# Tuning a nanobody against a bacterial cytoplasmic protein, one mutation at a time

Target, a bacterial cytoplasmic protein (possibly a single domain of it): MAKRNDATIPLPAESDPDKYRIVFENERVRVYDYKDKPGDKTKLHHHDAFILHTLSPFKRKLTFENGESVVREFKGGETIWSEAQNHIGENVGDTNTHVLIIELK

Starting binder, a 118-residue nanobody: QVQLVESGGGLVQAGGSLRLSCAASGSTFSIDVMGWYRQAPGKQRDFLAVIQTSGSTNYADSVKGRFTISRDNAKNTAYLQMNSLKVEDTAVYYCAAPDKWDLQIKYWGQGTQVTVSS

Here is the predicted structure of the unmutated complex.
């Protein structure tokens, strides 16, 4: 499993402070409360490996640095693991996004 | 721990149809989401469609209305019905899936060639 951290790519609260709000942080974890609306799109940003916990249903397109993209639909109450990654996120559904992102330092 | 095997590719004239299958084997209880991607020579791999065990689907705009993804949960098999095929649909088609609890795609099939002639 390869981790990538490019220091020139901002952290989520640096790139999209209107959408990513830090709600907890210590030496081991950083937790974001993330919200957006249909049609919203982030800038490119870096995530350390994280747990995603969805608080609402939504449909999201992730575009990675290599240009590949995935589209996934989530229900509220899902818990998902992700390796570290750099991506752009877009709400491509009809409902607002609300998620908790627990990054592991 | 999971293998994905695509089938159903081939040569078809523009305007025609093909149905692709992706059979999953191994520890398939870990597969809640199955998707289809394609890659033309010299291009990046493109997302096409995804389906969850619930039957919920998502499509790339480029294939909406022409392609339909479906699945048979009992057979652990996903299908891609491709209608109104165009020359630009020519590519290697890949089936892909993440582990149940993972966001990233972890398993890729070997691909099946689809060639659309004018």
């Amino acid at each position: 499993m390869a981790k990538r951290n490019d220091a020139t790519i901002p952290l989520p609260a640096e790139s999209d402070p209107d959408k990513y709000r830090i709600v907890f942080e210590n030496e081991r974890v950083r937790v974001y409360d993330y919200k957006d609306k249909p049609g919203d799109k982030t800038k490119l940003h870096h995530h350390d490996a994280f747990i995603l916990h969805t608080l609402s249903p939504f449909k999201r397109k992730l575009t990675f640095e290599n240009g590949e993209s995935v589209v996934r639909e989530f229900k509220g109450g899902e818990t998902i693991w992700s390796e570290a990654q750099n991506h752009i996120g877009e709400n491509v559904g009809d409902t607002n996004t609300h998620v908790l992102i627990i990054e592991l330092k | 721990q999971v293998q994905l095997v695509e089938s159903g590719g081939g040569l078809v004239q523009a305007g025609g149809s093909l149905r692709l299958s992706c059979a999953a084997s191994g520890s398939t209880f870990s597969i809640d989401v199955m998707g289809w991607y394609r890659q033309a020579p010299g291009k990046q791999r493109d997302f096409l469609a995804v389906i969850q065990t619930s039957g919920s689907t998502n499509y790339a705009d480029s294939v909406k209305g022409r392609f339909t993804i479906s699945r048979d949960n009992a057979k652990n098999t996903a299908y891609l019905q491709m209608n109104s095929l165009k020359v630009e649909d020519t590519a290697v088609y890949y089936c892909a899936a993440p582990d149940k609890w993972d966001l990233q795609i972890k398993y890729w099939g070997q691909g099946t060639q689809v060639t659309v002639s004018s």

The site lay mostly on the target's β-strands, taking in Phe50, the stretch from Lys59 to Phe74, and a second stretch from Thr79 to Gln85. At the start, the nanobody's CDR3 made backbone hydrogen bonds with target Trp81 and Arg72. CDR1 touched target Arg72, CDR2 met Lys59, Val71 and Glu73, and framework residues reached Asn66, Ser69 and Val71. Numbering runs sequentially along each chain, without an antibody scheme.

All of this is computational: the structures are models, and a prediction rather than an assay decided each outcome. Each round tested one mutation on the current lead, meaning the best design up to that point.

## Round 1: Gln104Pro

Predicted binding decreased with Gln104Pro in CDR3. The glutamine had rested against target Ser82 and Glu83, hydrogen bonding to Ser82 and to the backbone of Glu83. The proline variant could not be placed reliably on the target, so there were no new contacts to compare. Proline lacks glutamine's polar group and restricts the backbone, which may have disturbed the adjoining part of the loop. The starting design remained the current lead.

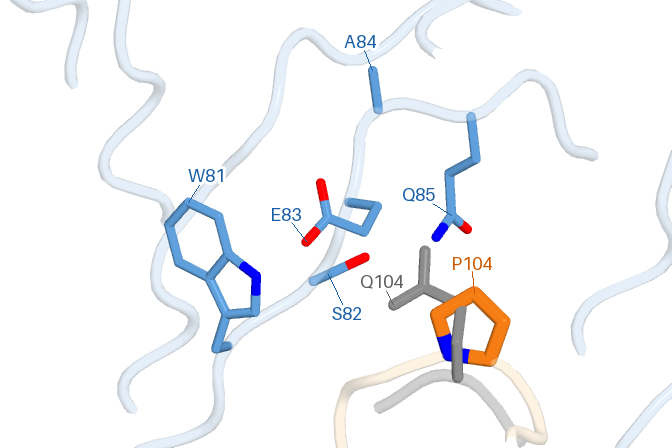
Gln104Pro overlaid on the earlier design's pose near target Ser82, Glu83 and Gln85, with the old side chain in gray, the new one in orange and target residues in blue. Throughout, dashed lines are the polar contacts of just the one model drawn; the text counts only contacts that most of the models share.

## Round 2: Val33Pro

With Val33Pro in CDR1, modelled binding appeared essentially unaffected. Valine had leaned on target Arg72, and proline did the same. Both side chains are compact and nonpolar, which was apparently enough for this contact. With no clear gain, Val33 stayed.

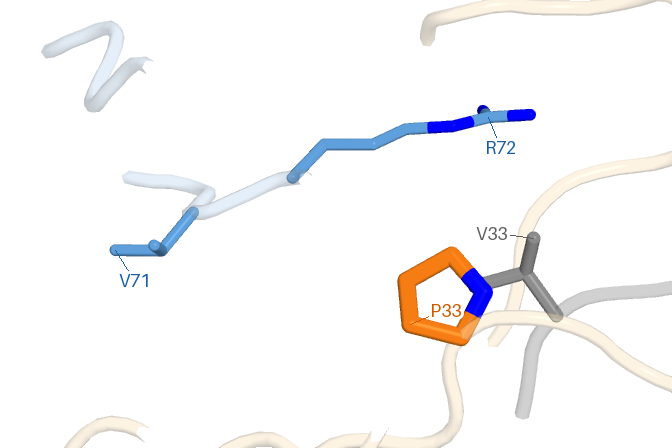
Val33Pro beside target Val71 and Arg72.

## Round 3: Gln104Leu

The predicted verdict on Gln104Leu was a large improvement. The glutamine's polar contacts with target Ser82 and Glu83 disappeared, and leucine settled against target Phe64 and Gln85 instead. Next door, the binder's Leu103 picked up a contact with target Leu62 and a backbone hydrogen bond to Arg72.

Hydrogen bonds at an exposed edge often earn little, because water can satisfy the same groups. Covering an aromatic surface such as target Phe64 with a nonpolar side chain was probably worth more, and it seems to have seated the neighbouring residue better too. This variant became the current lead.

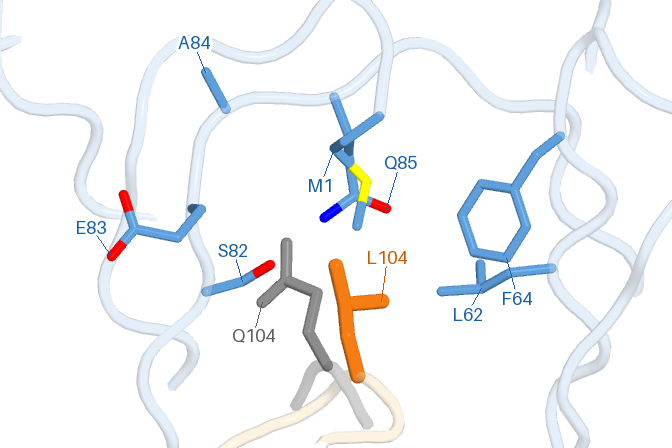
Gln104Leu among target Leu62, Phe64, Ser82, Glu83 and Gln85.

## Round 4: Leu103Phe

Predicted affinity after Leu103Phe stood below that of the current lead. This CDR3 leucine had nestled among target Phe50, Leu62, Phe74 and Ser82, with backbone hydrogen bonds to Arg72 and Trp81. Phenylalanine kept all of that and also reached target Leu52 and Gln85.

Over in the framework, the binder's Tyr37 gained a contact with target Val70, but Arg45 lost its salt bridge to target Glu68. One reading is that the larger ring fitted only by shifting the nanobody, so touching more of the pocket did not amount to a better fit. Leu103 was kept.

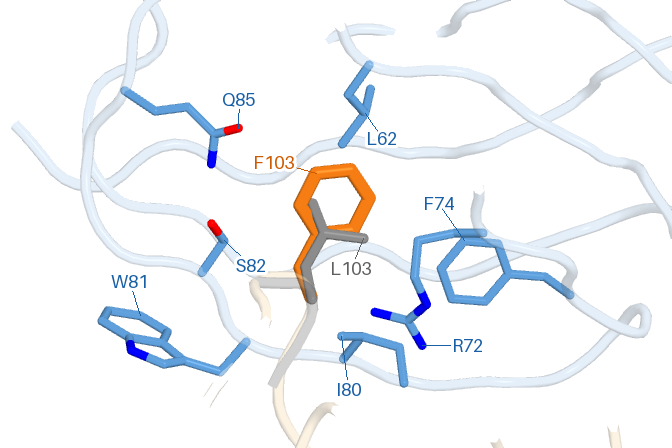
Leu103Phe surrounded by target Leu62, Arg72, Phe74, Trp81, Ser82 and Gln85.

## Round 5: Ser56Phe

Computed binding increased with Ser56Phe in CDR2. Serine had offered a hydrogen bond to target Glu73, whereas phenylalanine spread across target Lys59, Val71, Arg72 and Glu73. The binder's Ser54 now hydrogen bonded to Glu73, so that carboxylate still had a partner.

This patch looks highly charged in the sequence, but lysine, arginine and glutamate all have nonpolar stems. Together with target Val71, they plausibly made a good surface for a flat ring. Phe56 joined Leu104 in the current lead.

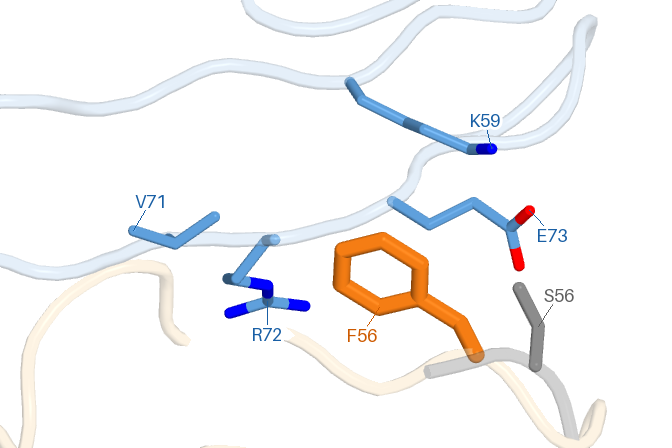
Ser56Phe with target Lys59, Val71, Arg72 and Glu73.

## Round 6: Leu103Pro

With Leu103Pro, predicted binding appeared greatly diminished. Leucine had contacted target Phe50, Leu62, Phe74 and Ser82 while its backbone paired with that of Trp81. The proline variant gave no trustworthy bound structure.

Proline has no backbone NH to donate and cannot reach as far into a pocket, so it probably compromised both jobs. Taken with round 4, this suggested a position needing an ordinary backbone and a side chain of about leucine's size. The mutation was dropped.

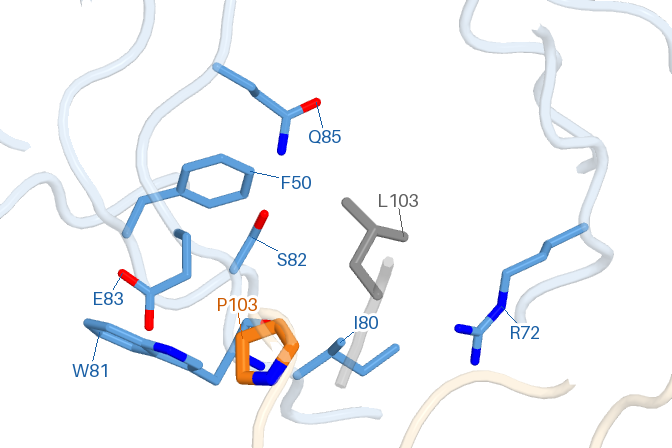
Leu103Pro overlaid on the earlier design's pose, near target Phe50, Arg72, Ile80, Trp81 and Ser82.

## Round 7: Ser54Ile

Ser54Ile in CDR2 was judged to worsen predicted binding by a wide margin. The serine's hydrogen bond to target Glu73 was replaced by isoleucine resting on target Lys75. The effects spread: the binder's Phe56 came away from target Val71 and Arg72, and Leu103 lost touch with target Phe74.

Isoleucine cannot hydrogen bond through its side chain, and its branched bulk may have pushed the loop out of position. The current lead kept Ser54.

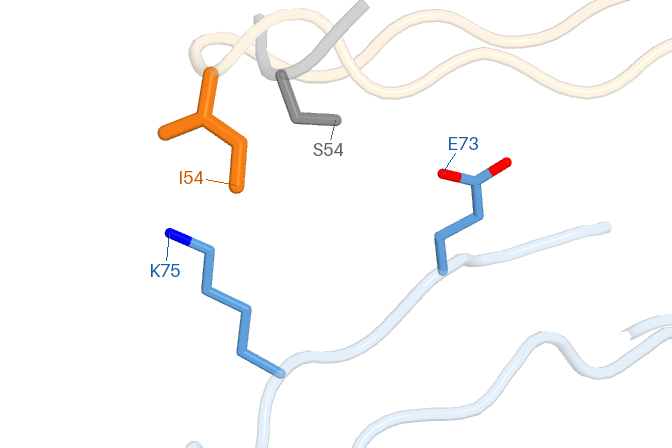
Ser54Ile next to target Glu73 and Lys75.

## Round 8: Ser54Asp

Expected affinity after Ser54Asp fell far below that of the current lead. Aspartate formed a salt bridge with target Lys75, but it too gave up the hydrogen bond to target Glu73.

A carboxylate normally cannot donate a hydrogen bond, and it would tend to repel a nearby glutamate. What the two replacements at this position shared was the loss of the Glu73 bond, which suggests that the small hydroxyl mattered more than either kind of contact with Lys75. Serine stayed again.

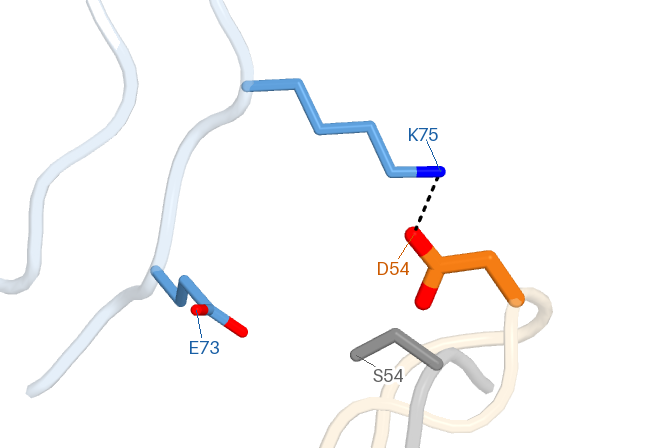
Ser54Asp next to target Glu73 and Lys75.

## Round 9: Ile105Phe

Predicted binding rose with Ile105Phe in CDR3. Isoleucine had touched target Val70, and phenylalanine had the same partner. The only other difference was that the binder's Leu104 no longer reached target Gln85.

The contacts alone did not explain the gain, though a broad ring may cover the valine more fully than isoleucine can. The current lead now carried Ser56Phe/Gln104Leu/Ile105Phe.

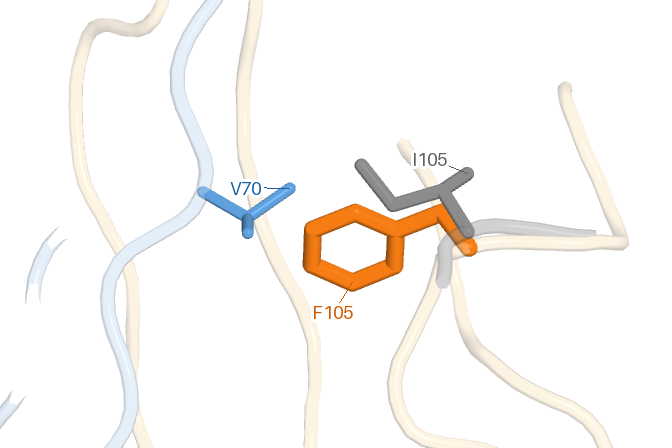
Ile105Phe against target Val70.

## Round 10: Leu104Phe

In the presence of Leu104Phe, modelled binding looked much weaker. Leucine had sat against target Phe64, and phenylalanine held that contact while adding target Ser82 and Gln85. However, the binder's Phe47 and Val50 both lost target Val71, and Asp102 lost its backbone hydrogen bond to target Arg72.

The ring was probably too large for the space and levered other parts of the interface apart. Of the residues tried here, leucine seemed to have the best combination of nonpolar character, size and backbone freedom, and it was retained.

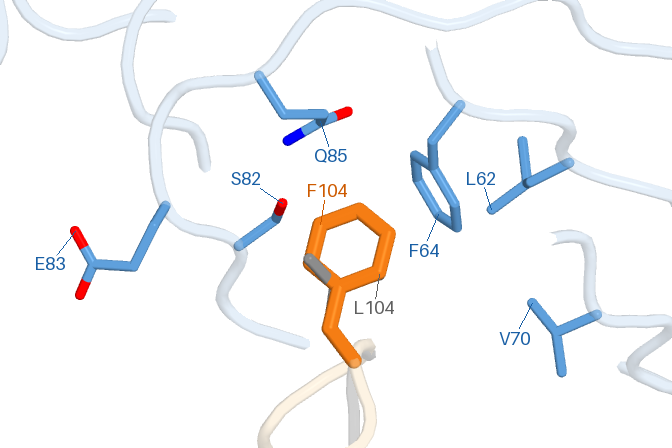
Leu104Phe among target Leu62, Phe64, Val70, Ser82 and Gln85.

## Round 11: Val33Glu

The computed verdict on Val33Glu was a severe worsening. Valine had made a nonpolar contact with target Arg72, and with glutamate the model found no dependable way to dock the nanobody.

A glutamate facing an arginine looks attractive on paper, but a salt bridge needs the right geometry to repay the cost of stripping water from both charges. The longer, charged side chain may simply not have fitted where valine and proline did. Without a reliable structure that remains a guess, and the mutation was not kept.

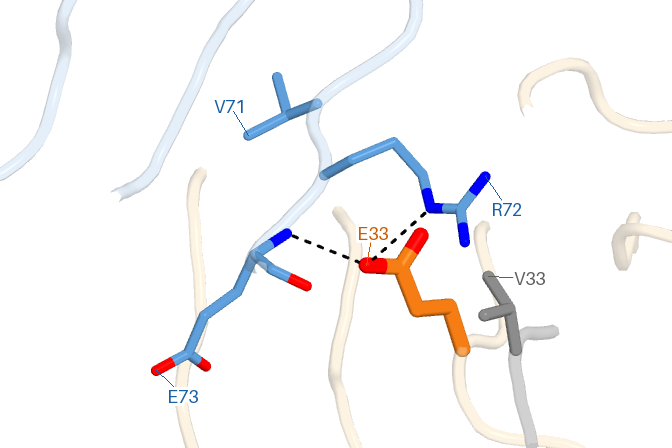
Val33Glu near target Val71, Arg72 and Glu73.

## Round 12: Val33Tyr

Predicted affinity after Val33Tyr stood well short of the current lead's, a large drop. Tyrosine preserved valine's contact with target Arg72 and added a hydrogen bond to it. The binder's Asp32 also formed a salt bridge with that arginine, and Gln52 hydrogen bonded to it.

In exchange, the binder's Asp102 lost its backbone hydrogen bond to target Arg72, and Phe47 lost target Val71. Both losses had also accompanied Leu104Phe. The likely explanation is that the bulky ring rearranged the area around the arginine at the expense of the overall fit. Val33 stayed.

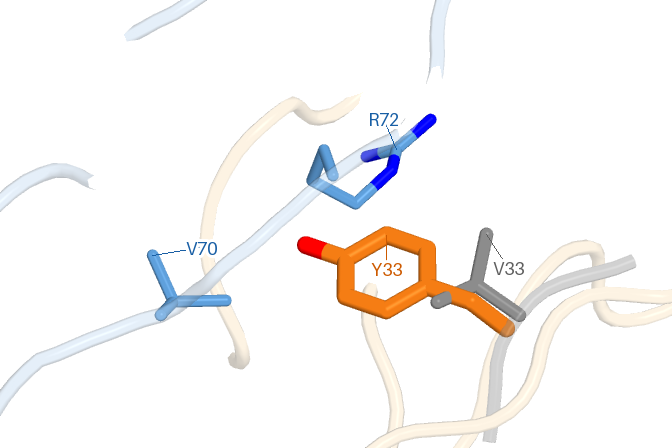
Val33Tyr beside target Val70 and Arg72.

## Round 13: Trp101Arg

Computed binding went down with Trp101Arg in CDR3. Tryptophan's contact had been a backbone-to-backbone hydrogen bond with target Trp81, and arginine preserved it. Elsewhere, the binder's Leu104 regained target Gln85, while Phe47 lost target Ser69.

These small shifts did not clearly account for the decline. The tryptophan ring may have helped to hold the loop in shape, but that is speculation. The current lead was unchanged.

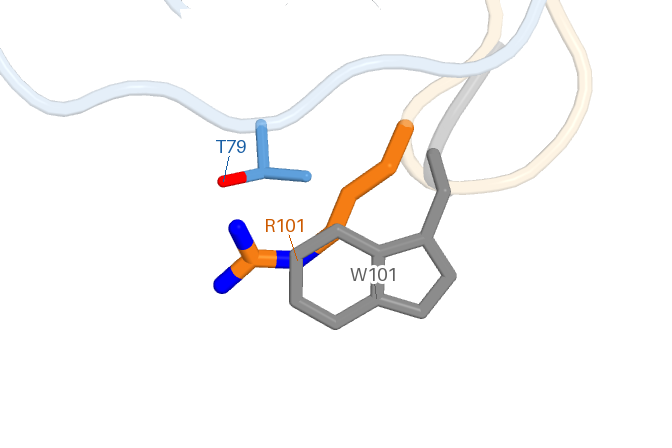
Trp101Arg near target Thr79.

## Round 14: Phe105Val

With Phe105Val, predicted binding appeared sharply reduced. Phenylalanine had lain against target Val70, whereas valine made no consistent contact with the target. The binder's Leu104 recovered target Gln85, but Tyr37 lost its hydrogen bond to the backbone of target Ser69, and Phe47 lost target Val71.

Across phenylalanine, isoleucine and valine, the larger side chain was favored at this position. It probably had to span a gap to target Val70, steadying the nearby framework contacts as it did so. Phe105 was kept.

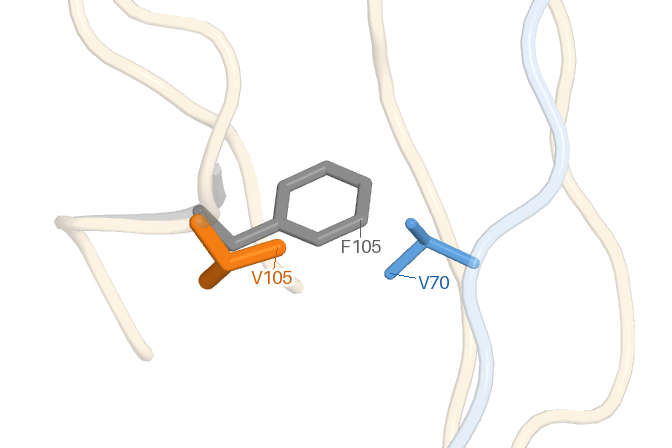
Phe105Val with target Val70.

## Round 15: Phe56Met

Phe56Met was judged to worsen modelled binding. Methionine still lay along target Lys59, Arg72 and Glu73, but it missed Val71, which the ring had covered. A new backbone hydrogen bond from the binder's Thr57 to target Lys59 evidently did not compensate.

Being nonpolar was apparently not sufficient here, and a thin, flexible chain may cover this patch less well than a rigid ring. Phenylalanine stayed.

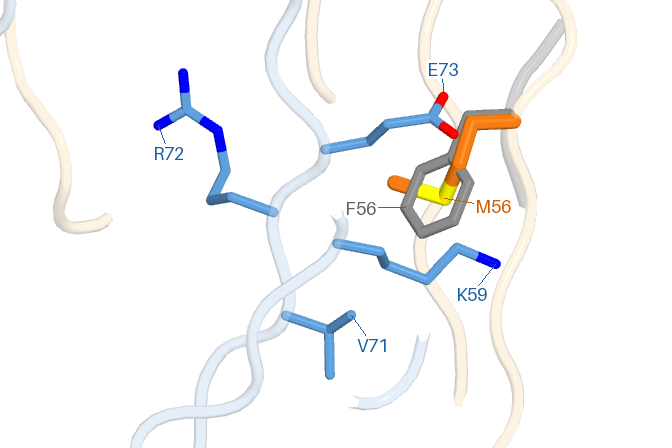
Phe56Met with target Lys59, Val71, Arg72 and Glu73.

## Round 16: Phe56Tyr

Expected affinity after Phe56Tyr stood about level with that of the current lead. Tyrosine kept the contacts with target Lys59, Val71 and Glu73, though not with Arg72, and its hydroxyl found no hydrogen bond on the target.

Both aromatic residues reached target Val71, while serine and methionine did not, which supports the idea that a ring covering that valine was the useful feature. The current lead kept Phe56.

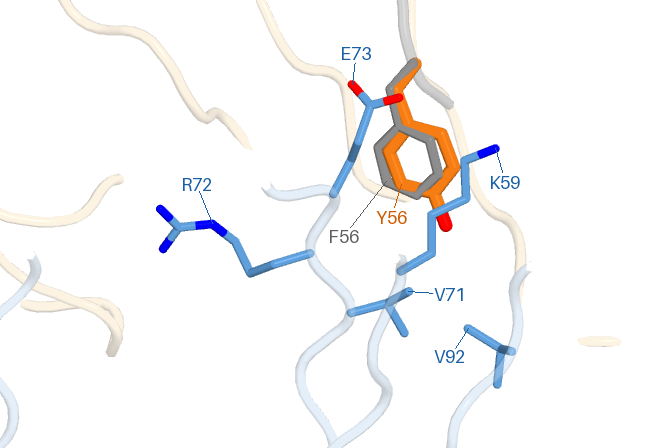
Phe56Tyr with target Lys59, Val71, Arg72, Glu73 and Val92.

## Round 17: Gln52Met

Predicted binding declined with Gln52Met in CDR2. Glutamine had rested on target Glu73 and hydrogen bonded to its backbone. Methionine lost that bond and instead lay across target Val71, Arg72 and Glu73, the same residues from which the binder's Phe56 now withdrew.

The binder's Phe47 gained a contact with target Lys61 and Pro98 gained one with target Arg72, but Asp32 ended up near the like-charged target Glu78. Methionine seems to have competed with Phe56 for one surface while giving up a useful polar anchor. Gln52 was retained.

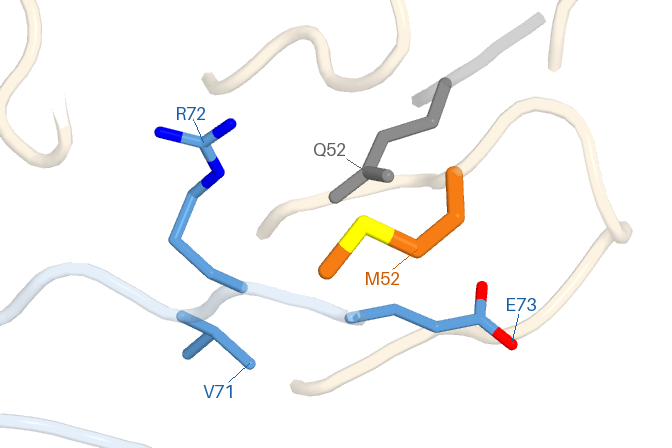
Gln52Met against target Val71, Arg72 and Glu73.

## What this target wants from a binder

The best design overall was Ser56Phe/Gln104Leu/Ile105Phe, reached in round 9. It was predicted to bind far better than the starting nanobody, with a confidently modelled interface.

Its sequence: QVQLVESGGGLVQAGGSLRLSCAASGSTFSIDVMGWYRQAPGKQRDFLAVIQTSGFTNYADSVKGRFTISRDNAKNTAYLQMNSLKVEDTAVYYCAAPDKWDLLFKYWGQGTQVTVSS

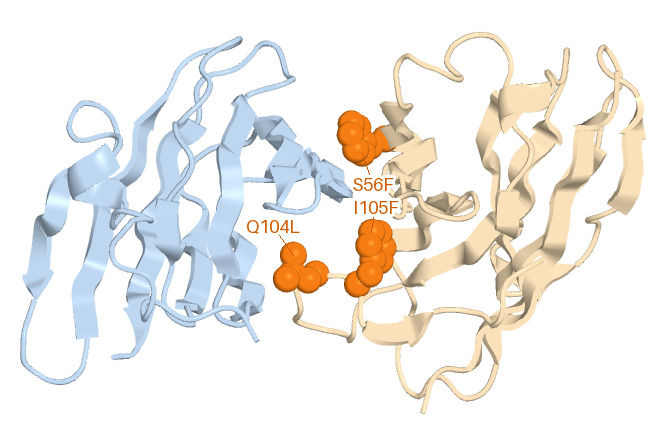
The whole final complex, with the target in pale blue, the binder in pale orange and the side chains that differ from the start as orange spheres.

The predictions favored a nonpolar CDR3 with each side chain sized to its spot. That meant leucine at 103 against target Phe50 and Phe74, leucine at 104 against target Phe64, and phenylalanine at 105 over target Val70. The loop's backbone bonded to target Arg72 and Trp81, and tryptophan was preferred to arginine at 101.

In CDR2, they favored an aromatic ring at 56 over target Lys59, Val71 and Glu73, with Ser54 and Gln52 supplying hydrogen bonds to Glu73. In CDR1, position 33 suited a compact nonpolar residue against target Arg72. The framework's Tyr37, Gln44, Arg45 and Phe47 supported the interface from target Asn66 to Val71, although none of them was mutated.

The predictions argued against proline or phenylalanine at 103 and 104, bulk or negative charge at 33, a small side chain at 105, and giving up the hydrogen bonds at 52 and 54. Several mutations gained local contacts and still fared worse, so an added contact is best judged by whether the rest of the modelled interface stays in place.